Side-chain replacements in a minibinder for an SDR family oxidoreductase

The target was an SDR family NAD(P)-dependent oxidoreductase from Actinomycetes, possibly a single domain of it.

Target sequence: MTRAEVPDAIDLGLAGRVVLVTGGVRGVGAGISSVFAGQGATVVTCARRAVEGLPYEFHSCDVRDDDAVKALIDAIVEKHGRLDVVVNNAGGSPYV

Starting binder sequence: PIYSIVDIYIPKGNKKIIENIDKLIELLKKEPFKVVPGLSYLEINYKVVESPDEQRKEIVKDAQ

The predicted pose of the binder on its target:
């Protein structure tokens, strides 16, 4: 029997897909970004301020600004031809 | 303790992603708990949307 170990991989449909993760630059957002990237997705991130050393495409964007969000989505679609998943992590309002 | 709520918006044409959404959420939850010290609670919700314009509105709405 020469069959190598079969990894426990599930095809989630993410290979070649384009994913925007708001606040995907640190903390929970970075963890989420890494999962999508590990599934073969192209990950685009945004935040108000750039973070040095990020492995992902980054756009500066204030997600409270409707025109900025529209421009961001348009730029992603223009560059990548699609946008398949939006993860809203930076846009949560603190309840305190 | 760190509490986080994350919302995922997926256009309805992404059928394979939607069919597997529960497994995707399971994977998405695991990594932040590994890498964020002090994370105590992470809720991930999803919504299937009709169009990119609806995705935009949800981002801005959640920022309020």
């Amino acid at each position: 029997m020469t069959r190598a170990e079969v990894p426990d991989a599930i095809d989630l449909g993410l290979a070649g897909r384009v994913v925007l993760v708001t606040g995907g630059v640190r903390g929970v957002g970075a963890g989420i970004s890494s999962v999508f990237a590990g599934q073969g997705a192209t990950v685009v991130t945004c935040a108000r301020r750039a973070v040095e050393g990020l492995p992902y495409e980054f756009h500066s964007c204030d997600v409270r600004d409707d025109d900025a969000v529209k421009a961001l989505i348009d730029a992603i679609v223009e560059k990548h031809g699609r946008l398949d998943v939006v993860v809203n992590n930076a846009g949560g309002s603190p309840y305190v | 303790p760190i509490y986080s709520i994350v919302d995922i918006y997926i256009p309805k044409g992404n059928k394979k992603i939607i069919e597997n959404i529960d497994k995707l959420i399971e994977l998405l939850k695991k990594e932040p708990f590994k890498v964020v010290p002090g994370l105590s609670y992470l809720e991930i919700n999803y919504k299937v949307v009709e169009s990119p314009d609806e995705q935009r509105k949800e981002i801005v709405k959640d920022a309020q």

Every structure and outcome here was computed, and none was measured.

The first mutant combined N20S and A63P. In simulations of the complex, it was predicted to bind about as favorably as the starting design, which remained the baseline. Serine in helix 1 still touched target L12. In helix 2, alanine had rested against target V63 and R64, whereas proline only grazed R64. A salt bridge to target D66 and a hydrogen bond to target N88 also disappeared, apparently at little net cost.

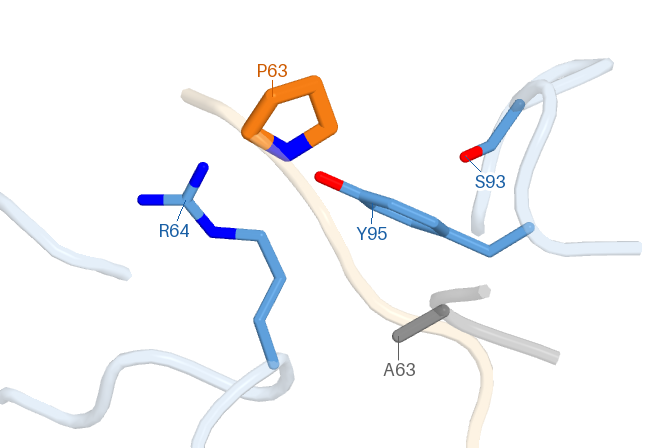
A63P near target R64, S93 and Y95, with the old binder overlaid on the new pose, the old side chain gray, the new one orange and target residues blue. Only one of the repeated predictions is pictured each time, with dashes for its possible hydrogen bonds; the text follows the consensus of the predictions, so the two can differ.

From what the model said, S4I with I17N likely diminished binding greatly. Isoleucine at position 4 of strand 1 reached target V28 and P94, where serine had made only glancing contacts. Asparagine at position 17 of helix 1 traded packing against target G13 and L14 for hydrogen bonds to target R17 and D84, while binder N14 lost its hold on D84. Polar bonds may have been a poor substitute for nonpolar packing, although neither replacement was tested alone.

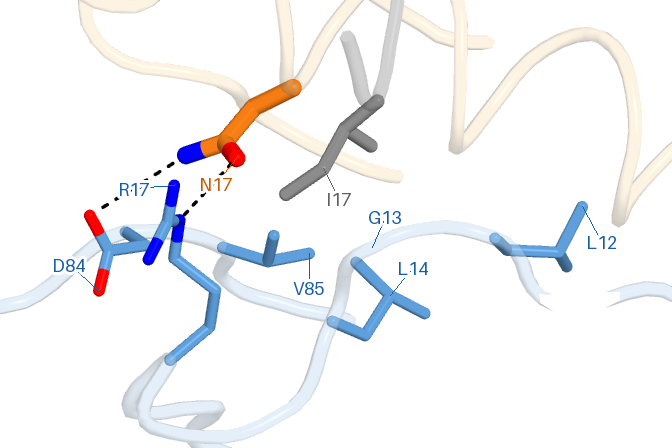
I17N with target L12, G13, L14, R17, D84 and V85.

Where L28Y and A63R were made, predicted affinity fell sharply. Leucine in helix 1 had fitted against target I32, V35 and F36, and the bulkier tyrosine lost I32. Arginine kept alanine's contacts and added a hydrogen bond to the backbone of target R64. Poor fit of the ring, or a positive charge beside R64, could have been responsible.

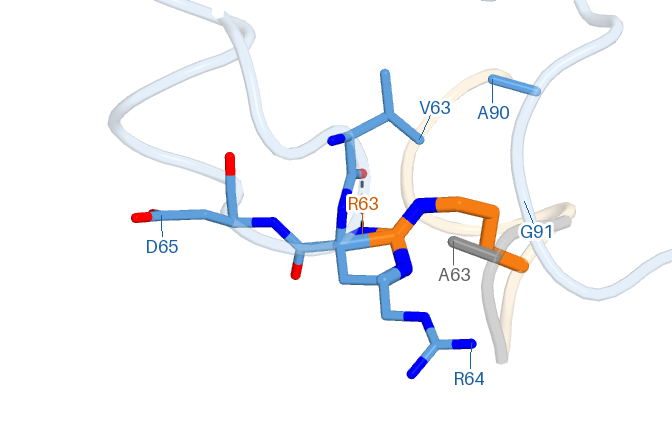
A63R with target V63, R64, D65, A90 and G91.

In simulations, the I10A and L42I mutant was predicted to bind far less favorably than the baseline. Position 10 in strand 1 only brushed target D84 and V85, before and after. In strand 2, isoleucine loosened the contact that leucine had made with target V28. Binder N14 again released target D84, and binder V6 left target N89. The small changes at the replaced positions hardly explained so large a loss; the binder's own core may have suffered.

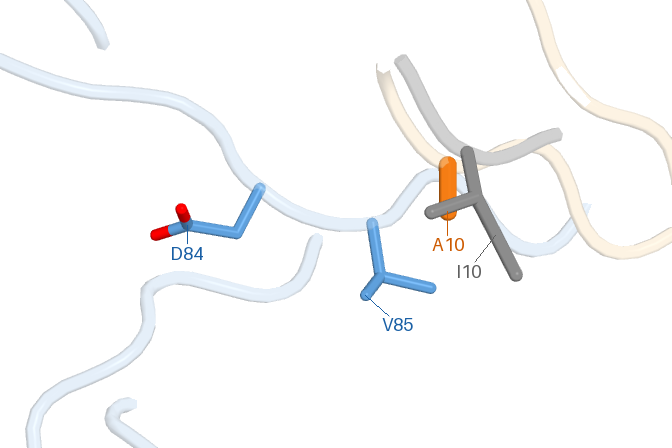
I10A beside target D84 and V85.

According to the model, Y3R with P11L likely enhanced binding, and this mutant became the baseline. Both positions lay in strand 1. Arginine reached target Y95, whereas tyrosine had found no lasting partner. Proline had only skimmed target L83 and D84, but leucine lay against D84 and formed a backbone hydrogen bond with it. Proline lacks an amide hydrogen, so its removal plausibly extended the pairing between binder and target strands. Binder N14 also exchanged its bond to the D84 backbone for bonds to target R17 and the D84 side chain.

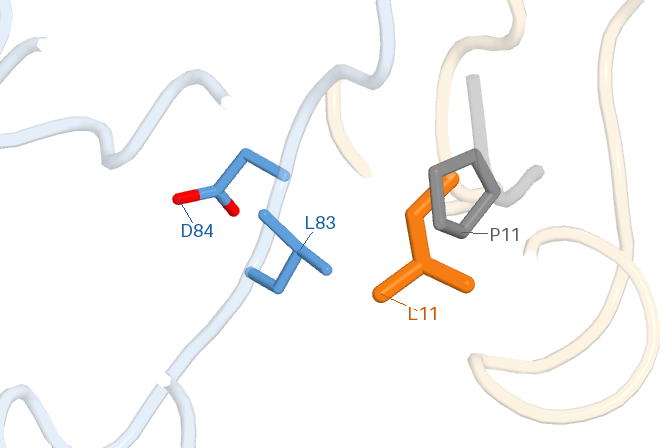
P11L beside target L83 and D84.

With R3K and V60D introduced into this new baseline, predicted affinity slipped. Lysine failed to keep arginine's contact with target Y95. Valine in helix 2 had covered target D66 and V69, but aspartate lost V69 and placed a negative charge beside D66. Repulsion between the carboxylates was a plausible cause, though the effect of R3K could not be separated from it.

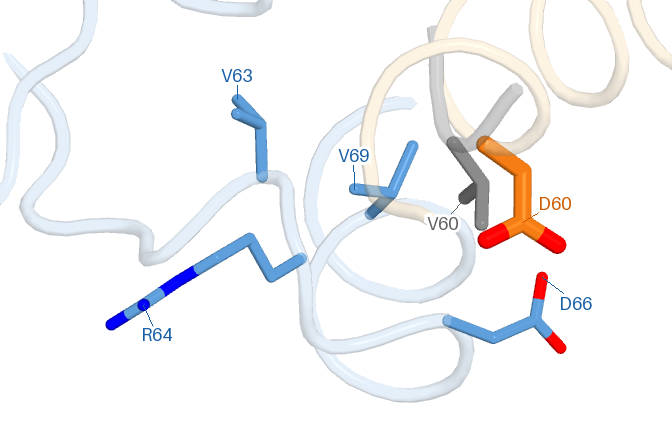
V60D with target V63, R64, D66 and V69.

In simulations of the complex, the N14H and Q64D mutant was predicted to bind less favorably than the baseline. In the loop after strand 1, asparagine had hydrogen-bonded to both target R17 and D84, while histidine retained only D84. Aspartate at the binder's C-terminus gave up glutamine's faint contact with target R64. Binder K16 and I17 also lost interactions with target L12, suggesting that the start of helix 1 had shifted.

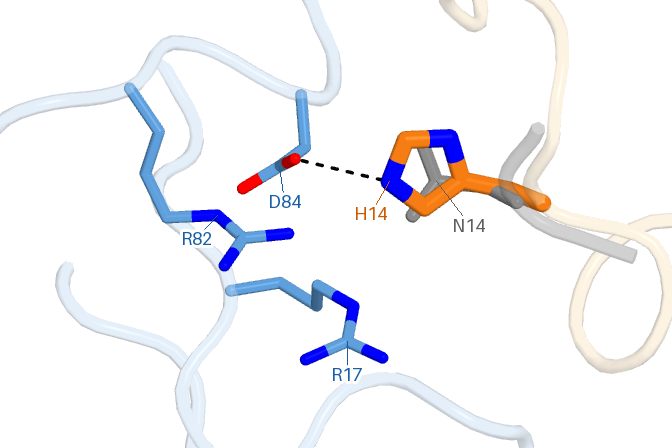
N14H with target R17, R82 and D84.

The model indicated that S4W with D7N likely had little effect on binding, and the baseline was kept. Tryptophan spread across target V28, G92, S93 and P94 and hydrogen-bonded to target N89, far exceeding the reach of serine. Asparagine, also in strand 1, preserved aspartate's backbone bond to target N88. The larger contact surface brought no evident net advantage.

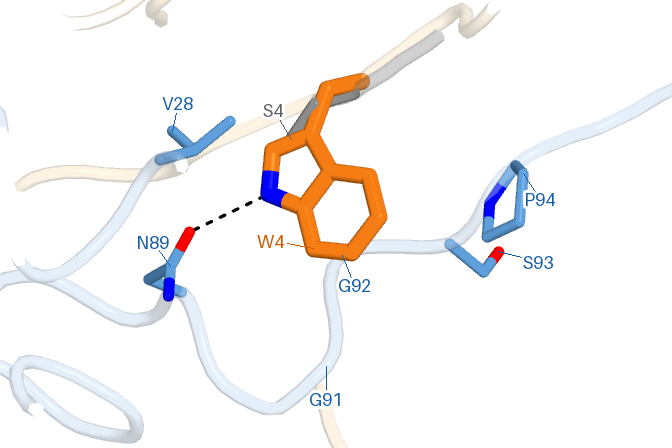
S4W with target V28, N89, G91, G92, S93 and P94.

Where L28G and R56A were made, predicted affinity was roughly preserved. Glycine gave up most of leucine's packing against target I32, V35 and F36. Alanine in helix 2 kept target I73 but lost V69, K70 and the salt bridge to D66. New contacts from binder P52, Q55 and I59 to target V77, L83 and T22, respectively, may have compensated. Neither large side chain appeared indispensable, and the mutant was set aside.

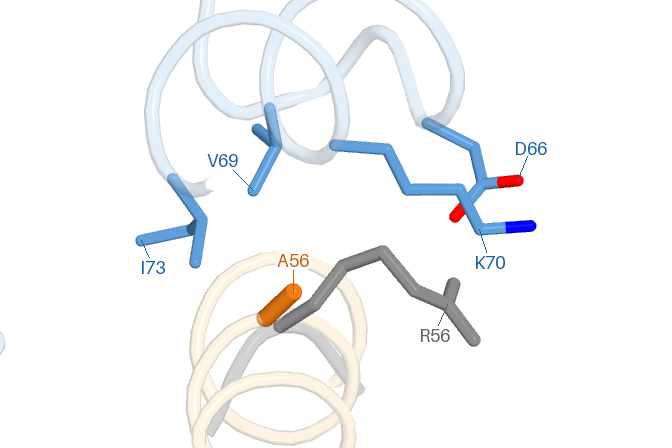
R56A with target D66, V69, K70 and I73.

In simulations, the K23R and L27M mutant was computed to bind about as well as the baseline, which stood. Both replacements lay in helix 1. Arginine touched target I10 and L12, just as lysine had. Flexible methionine settled against target L12, V35 and Q39, which leucine had only brushed, but the closer fit yielded no clear gain.

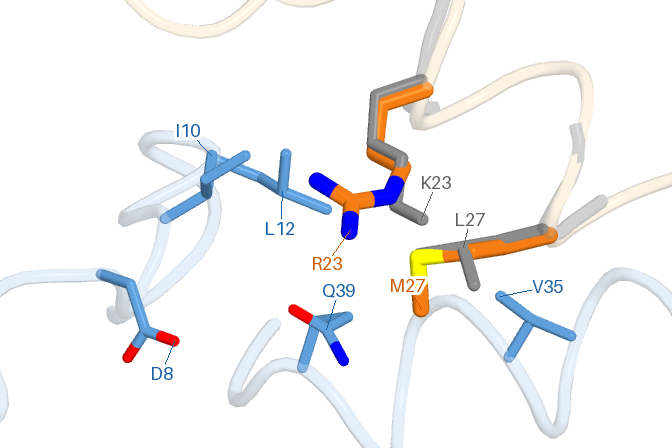
L27M and K23R with target D8, I10, L12, V35 and Q39.

Judging by the model, D7N with P32L likely strengthened binding, and both were carried into a new baseline. Asparagine again kept the backbone bond to target N88. Proline in helix 1 had touched target V28 and G31, whereas leucine lay against G31 and I32. Binder S4 gained contact with target V28, and binder L27 with target V35 and Q39, although a few other contacts lapsed. Leucine probably suited this nonpolar surface and may have regularized the binder's helix. The earlier neutral result with D7N hinted at P32L as the cause, but did not isolate it.

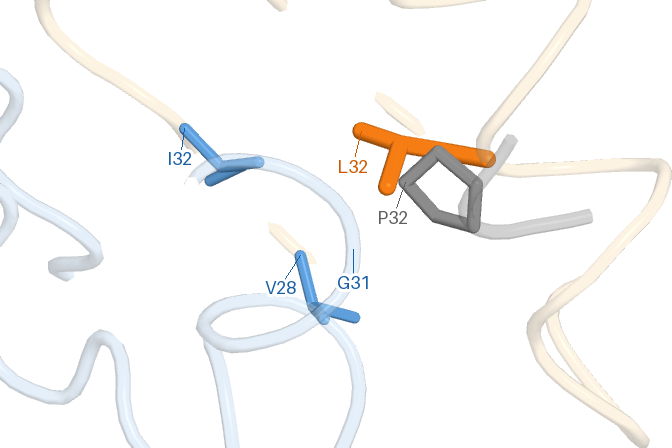
P32L with target V28, G31 and I32.

When V6M and E58D were added, predicted affinity held about level, and neither was retained. Methionine in strand 1 kept valine's contact with target I32 and also reached target V87. Aspartate in helix 2 lost the hydrogen bond to target N88 made by the glutamate's backbone. The changes may have offset each other, or both may have been minor.

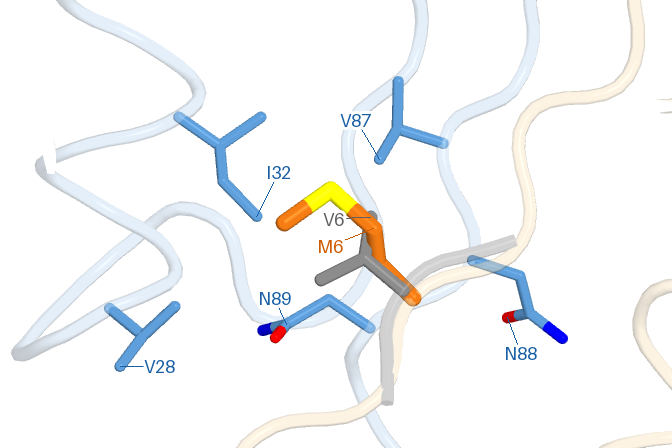
V6M with target V28, I32, V87, N88 and N89.

Simulations predicted that the Y9G and L39F mutant would bind less favorably than the baseline. Glycine in strand 1 maintained the backbone bond to target V86, but no longer covered target N88 as tyrosine had. Binder E58 and D62 lost their hydrogen bonds to N88 as well. Phenylalanine in the loop firmed up leucine's slight contact with target V28. The ring of Y9 may therefore have supported the arrangement around N88, and glycine is also a poor strand former.

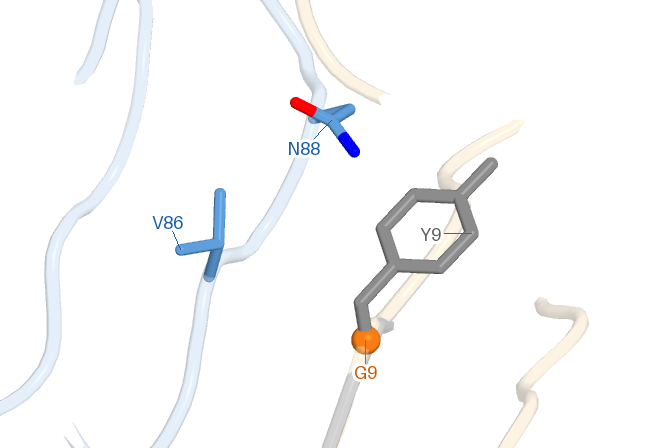
Y9G beside target V86 and N88.

By the model's account, E50D with V60L likely left binding much the same, so the baseline did not change. Neither acidic residue at loop position 50 engaged the target consistently. Leucine covered target D66 and V69 as valine had, suggesting that position 60 had room for a larger nonpolar group.

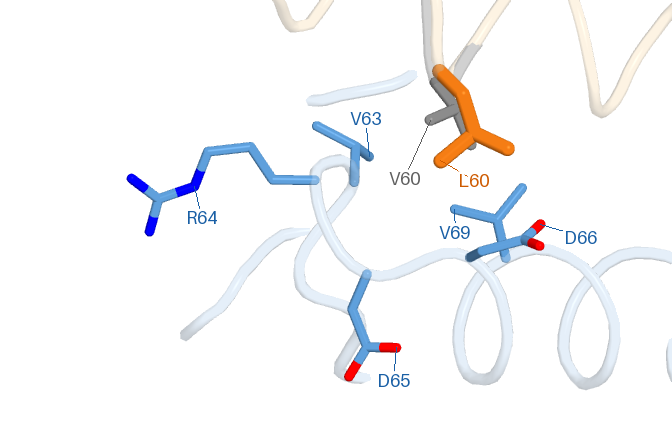
V60L with target V63, R64, D65, D66 and V69.

Where N7W and A63D were made, predicted affinity declined. Tryptophan kept the backbone bond to target N88, but binder Y9 and E58 lost their interactions with that residue. Aspartate touched target V63 and R64 as alanine had, without forming a salt bridge. Crowding near N88 or an unpaired charge at position 63 might have accounted for the decline.

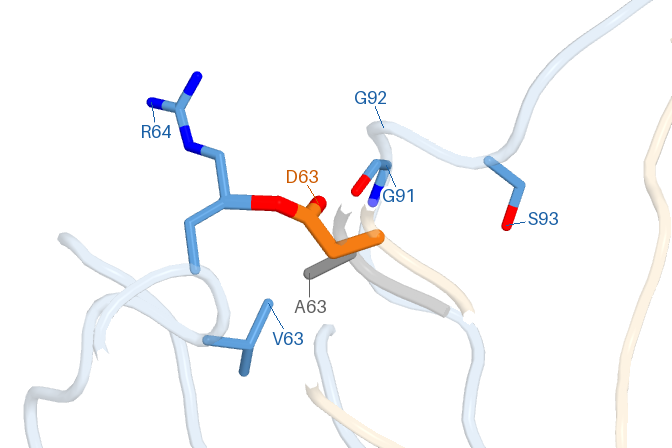
A63D with target V63, R64, G91, G92 and S93.

In simulations, the N14R and V60H mutant was predicted to bind about as favorably as the baseline and did not displace it. Arginine exchanged asparagine's hydrogen bonds to target R17 and D84 for a salt bridge to D84, perhaps offset by its nearness to positively charged target R82. Histidine kept target D66 but lost V69. Aspartate at position 60 had lost V69 too, so the contrast pointed toward charge as its drawback.

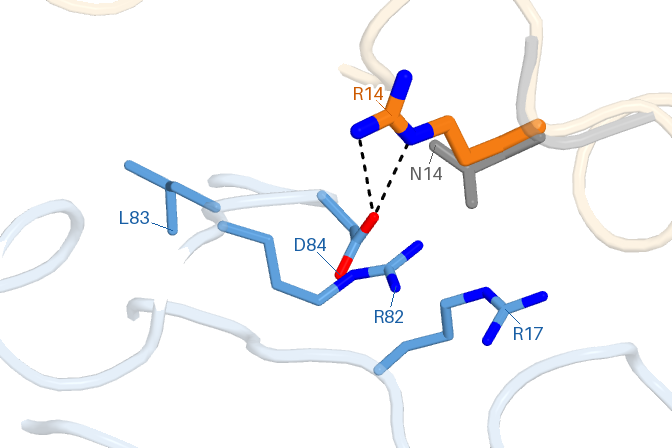
N14R with target R17, R82, L83 and D84.

The best design overall carried Y3R, D7N, P11L and P32L. It was predicted to bind far better than the starting design, with a confidently modelled interface.

Final binder sequence: PIRSIVNIYILKGNKKIIENIDKLIELLKKELFKVVPGLSYLEINYKVVESPDEQRKEIVKDAQ

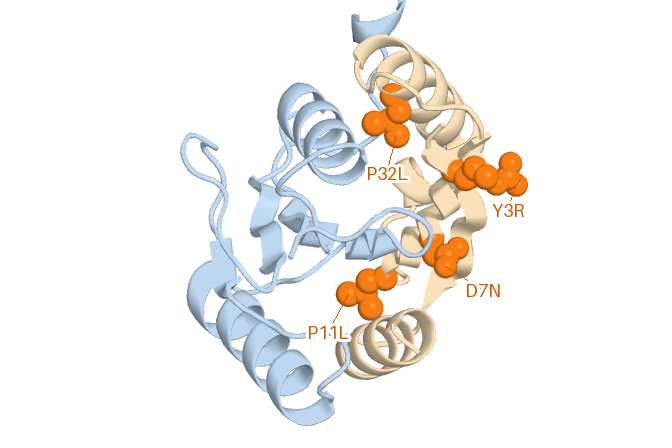
The final complex, with the target pale blue, the binder pale orange and side chains that differ from the start shown as orange spheres.

Since replacements came in pairs, the lessons for single positions remained inferences. The predictions favored a binder strand whose positions 7, 9 and 11 paired through the backbone with target N88, V86 and D84. They favored a modest side chain at 7, tyrosine over glycine at 9, and leucine over proline at 11, followed by asparagine or arginine at 14 to engage target D84.

On either side of this strand, the predictions favored largely nonpolar helix faces. Binder I17 and L24 covered target L14, while binder L27, L28 and L32 met the target helix bearing I32, V35 and F36. Binder I59, valine or leucine at 60, and a small uncharged residue at 63 suited the surface formed by target V63, R64, D66 and V69.

The predictions argued for avoiding a negative charge at 60, either charge at 63, asparagine at 17 and tyrosine at 28, and for leaving binder I10 and L42 intact. Extra contacts, such as those from binder W4 or M27, did not by themselves signal better predicted binding.